# Reshaping a helical minibinder against a tetratricopeptide repeat protein

The surface covered by this minibinder was a largely helical face of a tetratricopeptide repeat protein from Gammaproteobacteria. A hydrophobic patch lay toward one end, beside a few polar side chains, while the other end was rich in acidic residues. The 63-residue binder laid two helices across this face.

Target sequence: MSAPHLVVDKQAAEQGDSSAQNELGVRYADGEDVPQNDRIAAIWLRKAAEQGNPSAHLNLGGVYERGQGVPQDYKLAYVWYSIATANGTIFGKTSQDNVAKKLTPAELAAAQTLAAQYFEKYQPKQ

Starting binder sequence: MTKEELKELKKEMHKLLEKLMEKVQASPEMSEETKEEVEQLIIDILFRFHARIDRLIREAEKQ

All structures and outcomes described here were computed, and none was measured in an assay. Each mutant was built on the best design so far, called the reference, and compared with it. The starting binder was the first reference.

## 1. Leu17His

Leu17, in the binder's first helix, rested against the target's Phe91. With histidine in its place, the design was expected to be a weaker binder, and the mutation was dropped. The mutant could not be placed reliably on the target, but a polar imidazole was probably a poorer partner than leucine for this hydrophobic patch.

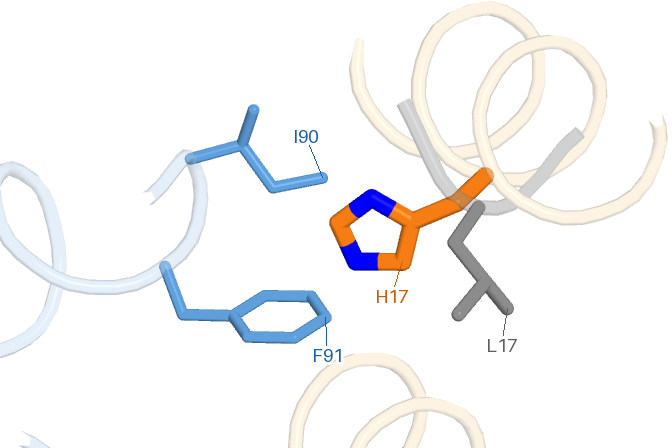
Leu17His beside target Ile90 and Phe91, with the old side chain in gray, the new one in orange and the target's residues in blue. Here and below, any dashes link polar atoms that lie close in one sampled model; the text goes by what most predictions agree on, which may be fewer bonds.

## 2. Leu17Ala, Met21Asp and Arg52His

In the reference, Leu17 touched the target's Phe91, Met21 lay against Phe91 and Thr94, and Arg52 formed a salt bridge with the target's Glu32. The triple mutant was expected to be a weaker binder. Its binding geometry remained uncertain. Less nonpolar surface, a carboxylate near Phe91 and the loss of a dependable positive charge could each have contributed.

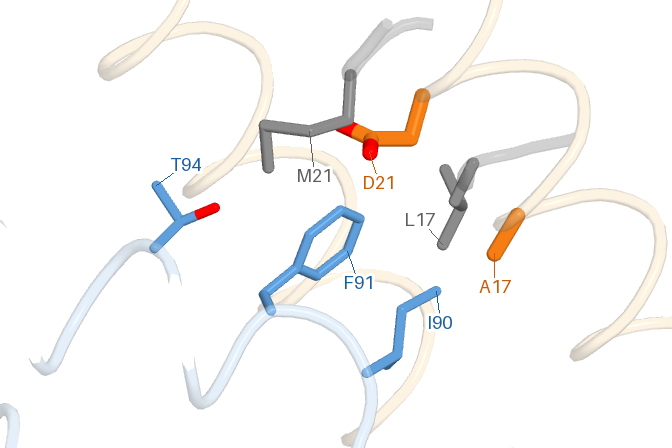
Met21Asp and Leu17Ala with target Ile90, Phe91 and Thr94.

## 3. Ile42Ser

Ile42 reached the target's Phe91 from the binder's second helix. Serine here gave a design expected to be a weaker binder. No trustworthy complex emerged, though a small hydroxyl side chain would plausibly leave a gap by the aromatic ring or loosen the binder's own packing.

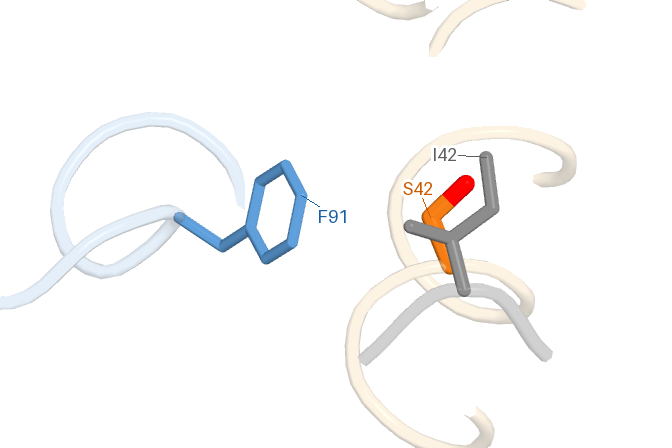
Ile42Ser next to target Phe91.

## 4. Gln25His, Asp54Gly and Arg58Gln

The binder's Gln25 hydrogen-bonded to the target's Thr94, Asp54 only grazed Ser19, and Arg58 paired with Asp9. Together, the mutations were expected to make a weaker binder. The new contacts could not be established. Glutamine lacks the charge for a salt bridge and glycine tends to destabilize helices, but no single mutation could be blamed.

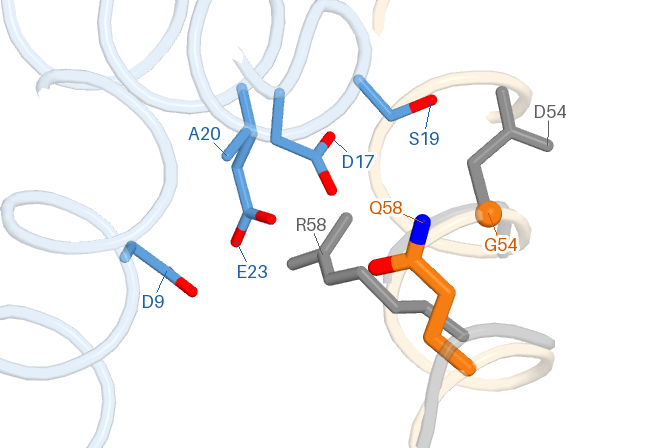
Arg58Gln and Asp54Gly, laid onto the reference pose, with target Asp9, Asp17, Ser19, Ala20 and Glu23.

## 5. Glu36Phe

Glu36, in the second helix, leaned on the target's Asn98 and formed a salt bridge with Lys101. The phenylalanine mutant was expected to be a weaker binder. Although its position on the target was unresolved, the likely cost was replacing the lysine's charged partner with a bulky ring in polar surroundings.

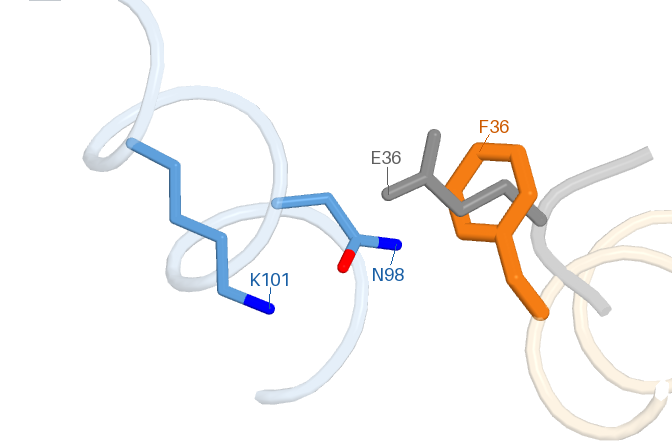
Glu36Phe with target Asn98 and Lys101.

## 6. Glu36Met, Ile42Val and Arg52His

These mutations were spread along the second helix, where Glu36 met the target's Asn98 and Lys101, Ile42 met Phe91, and Arg52 met the target's Glu32. A weaker binder was expected from the combination. With no dependable model of the complex, the cause could only be inferred: both salt bridges were put at risk while a hydrophobic side chain was shortened.

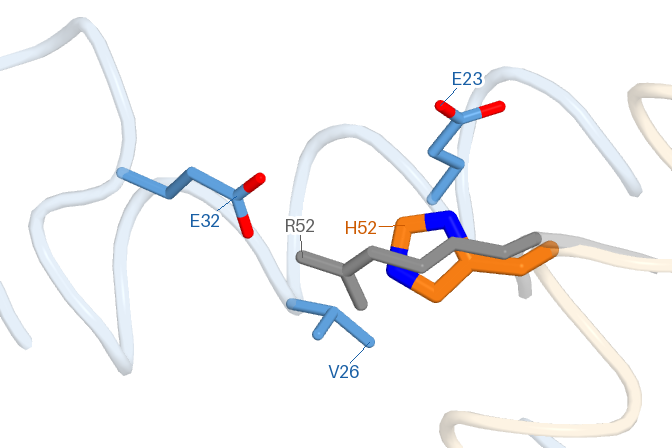
Arg52His, laid onto the reference pose, with target Glu23, Val26 and Glu32.

## 7. Glu18Met

The binder's Glu18 lay against the target's Ile90. Its methionine replacement was expected to yield a weaker binder, and no clear binding mode was found. Methionine would seem a natural neighbor for isoleucine, so the contacts did not explain this result.

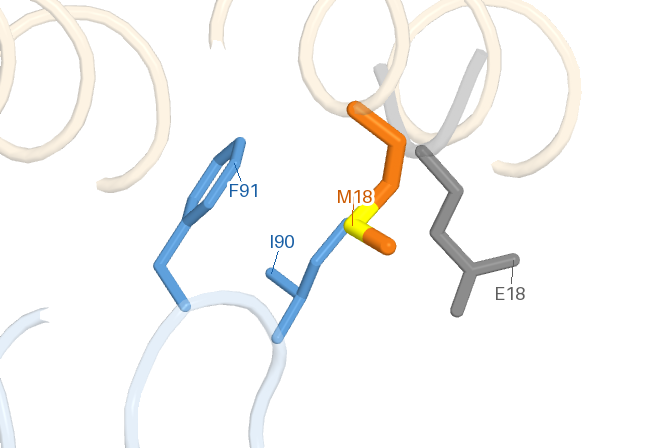
Glu18Met near target Ile90 and Phe91.

## 8. Leu17Ser, Glu36Leu and Glu39Asp

Leu17 covered part of the target's Phe91, Glu36 engaged Asn98 and Lys101, and Glu39 touched Thr94 while hydrogen-bonding to Asn98. This mutant was expected to be a weaker binder, and its placement was unreliable. Polarity at position 17 and lost charge at 36 echoed earlier mutants, so the effect of the shorter acid at 39 could not be separated.

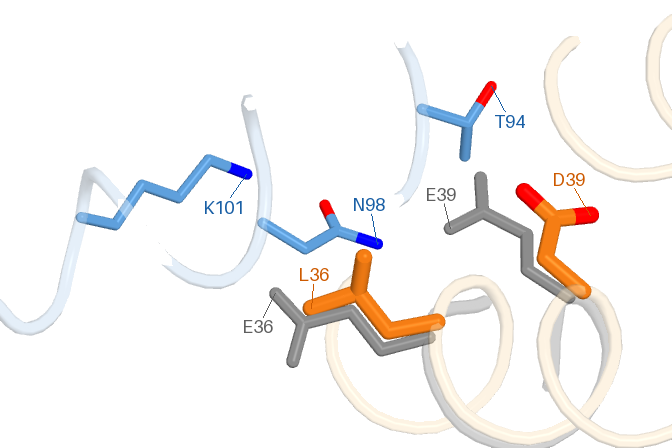
Glu36Leu and Glu39Asp, laid onto the reference pose, with target Thr94, Asn98 and Lys101.

## 9. Glu32Ala, Arg55Phe and Arg58Pro

The binder's Glu32 brushed the target's Lys101. Arg55 formed a salt bridge with the target's Glu23, despite the like charge of Arg27 nearby, and Arg58 bridged to Asp9. Changing all three was expected to produce a weaker binder. The complex could not be modelled with confidence. Removing positive charge opposite the acidic patch was a plausible cause, as was putting proline in a helix.

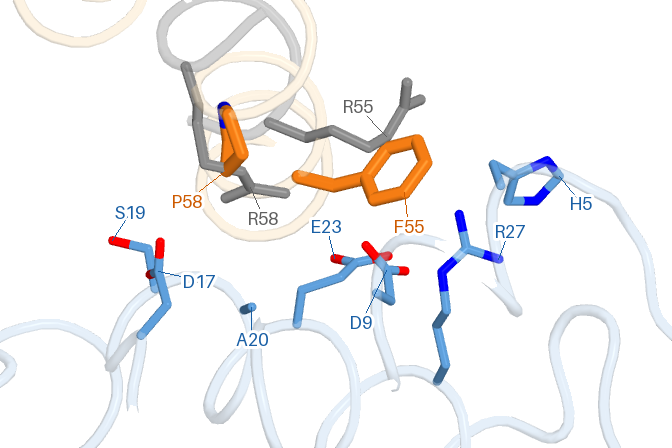
Arg55Phe and Arg58Pro with target His5, Asp9, Asp17, Ser19, Ala20, Glu23 and Arg27.

## 10. Arg58Phe

Here Arg58, the salt-bridge partner of the target's Asp9, was mutated alone. The design was expected to be a weaker binder, with no well-defined position on the target. Since glutamine and proline had also removed this charge, the isolated result supported the inference that the acidic patch favored a cation here.

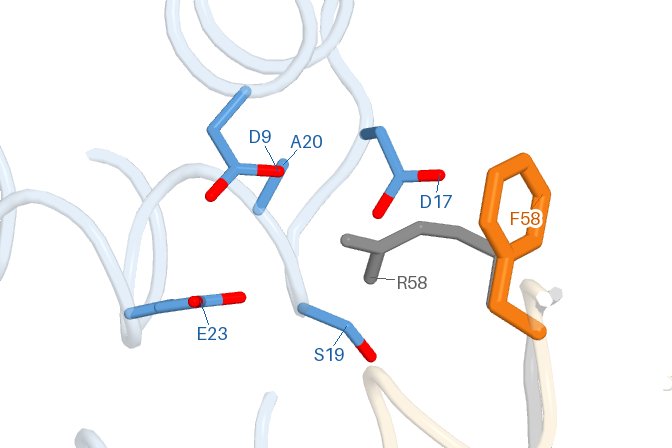
Arg58Phe, laid onto the reference pose, with target Asp9, Asp17, Ser19, Ala20 and Glu23.

## 11. Gln40Arg

The binder's Gln40 made only glancing contact with the target's Glu65 and Arg66. With arginine, the design was expected to be a comparable binder, so the starting design remained the reference.

Arg40 found no lasting partner, suggesting a peripheral position. Elsewhere, the binder's His14 shifted from Ile90 to Phe91 and Met21 gained Ile90, while Ile42 lost Phe91 and Leu46 lost Ile90. This reshuffling brought no evident net benefit.

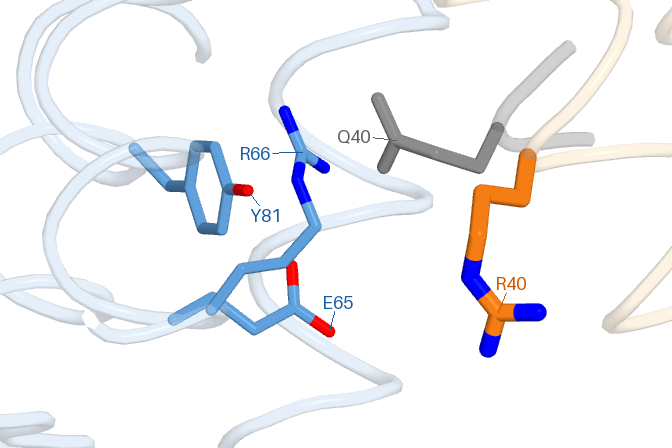
Gln40Arg with target Glu65, Arg66 and Tyr81.

## 12. Phe47Leu

Phe47, midway along the second helix, sat against the target's Val26 and Asn59. The leucine mutant was expected to be a much stronger binder and became the reference.

Leu47 kept the contact with Asn59, gave up Val26, and settled against the target's Ser55 and Leu58. Farther along, the binder's Arg58 gained a hydrogen bond to Ser19. The smaller, branched side chain probably fitted this spot better than a rigid ring and let the helix seat more favorably. Because the mutation came alone, the predicted gain could be credited to it.

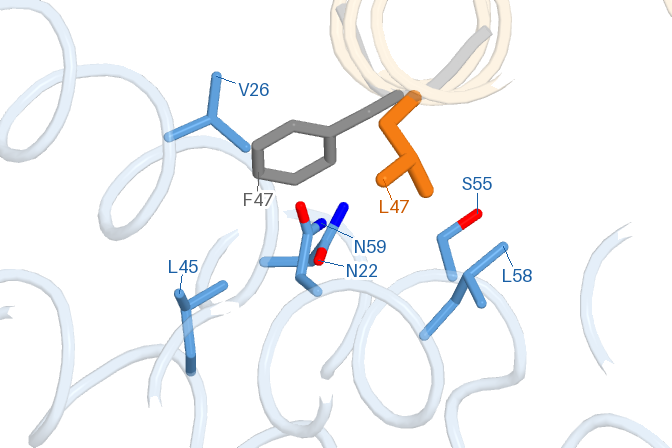
Phe47Leu among target Asn22, Val26, Leu45, Ser55, Leu58 and Asn59.

## 13. Glu8Ala, Gln40Ser and Arg52Lys

In the Leu47 reference, Glu8 had no persistent target contact, Gln40 skimmed the target's Arg66, and Arg52 paired with the target's Glu32. The mutant was expected to be a stronger binder, and all three mutations were carried into the new reference.

Lys52 preserved the salt bridge, while neither Ala8 nor Ser40 steadily touched the target. These contacts offered no clear reason for the gain, which belonged to the set as a whole.

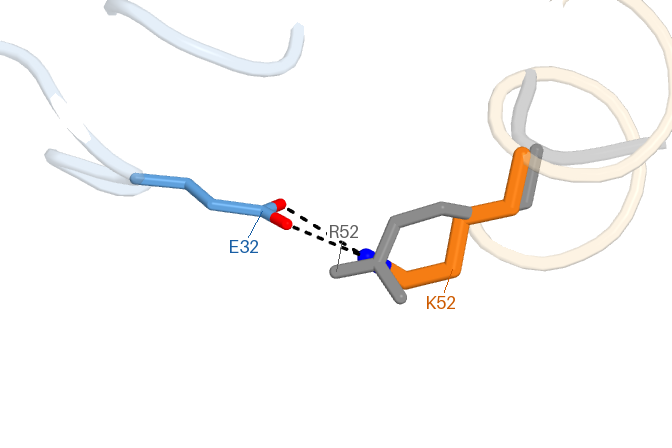
Arg52Lys opposite target Glu32.

## 14. His14Gln, Leu17His and Leu46Val

The binder's His14, Leu17 and Leu46 all pressed on the target's Phe91 in the updated reference. A much weaker binder was expected when they were mutated together, and the set was discarded. No convincing bound arrangement was obtained. The enclosure around the ring had probably become too polar or too loose, although each mutation's share was unknown.

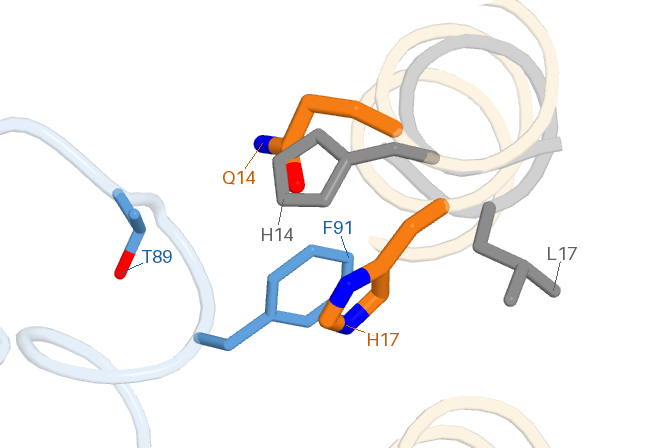
His14Gln and Leu17His, laid onto the reference pose, with target Thr89 and Phe91.

## 15. Leu17His

The first mutation was tried again on the current reference, where Leu17 still lay against the target's Phe91. On its own, it was expected to make a much weaker binder.

His17 still touched Phe91, but the binder's Gln25 lost its hydrogen bond to Thr94. Keeping a contact was evidently not enough: the polar ring probably matched the patch poorly and may have shifted the first helix.

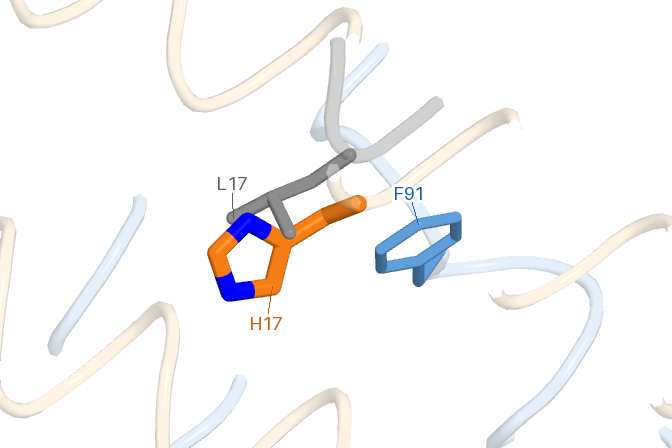
Leu17His against target Phe91.

## 16. His50Phe

His50, in the second helix, hydrogen-bonded to the target's Ser55. With phenylalanine, the design was expected to be a weaker binder, and the reference stood.

Phe50 scarcely reached Ser55, and the binder's Arg58 lost a salt bridge with Glu23. Phenylalanine has no ring nitrogen to pair with a hydroxyl, so the site seemed to need histidine's polarity more than its aromatic shape.

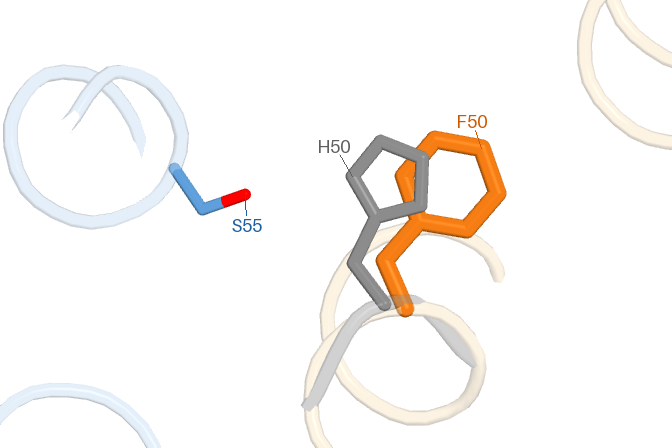
His50Phe beside target Ser55.

## What this target wants from a binder

The best design was mutant 13, carrying Glu8Ala, Gln40Ser, Phe47Leu and Arg52Lys. It was expected to be a much stronger binder than the starting design, and its interface was modelled with confidence.

Final binder sequence: MTKEELKALKKEMHKLLEKLMEKVQASPEMSEETKEEVESLIIDILLRFHAKIDRLIREAEKQ

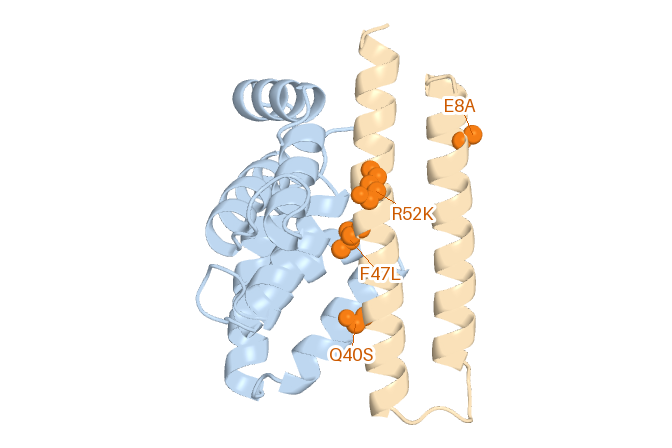
The whole final complex, with the target in pale blue, the binder in pale orange and the side chains that differ from the start as orange spheres.

The predictions favored a largely nonpolar enclosure for the target's Phe91, built from the binder's Leu17, Met21, Ile43 and Leu46, with His14 and Glu18 alongside. Single mutations argued against histidine at 17, methionine at 18 and serine at 42, although Ile42 was not among the final contacts. At position 47, leucine was strongly preferred to phenylalanine against the target's Ser55, Leu58 and Asn59.

Around these contacts, the predictions favored matched polar partners. The binder's Glu36 faced Lys101, and His50 hydrogen-bonded to the target's Ser55. Gln25 and Glu39 bonded to Thr94 and Asn98, respectively, though neither was mutated alone. At the acidic end, the binder's Arg48 paired with Asp30, Lys52 with the target's Glu32, Arg55 with Glu23, and Arg58 with Asp9 and Glu23. Position 40 appeared tolerant of change. The clearest thing to avoid was trading a salt bridge or hydrogen bond for hydrophobic bulk, since phenylalanine at 36, 50 or 58 was expected in each case to give a weaker binder.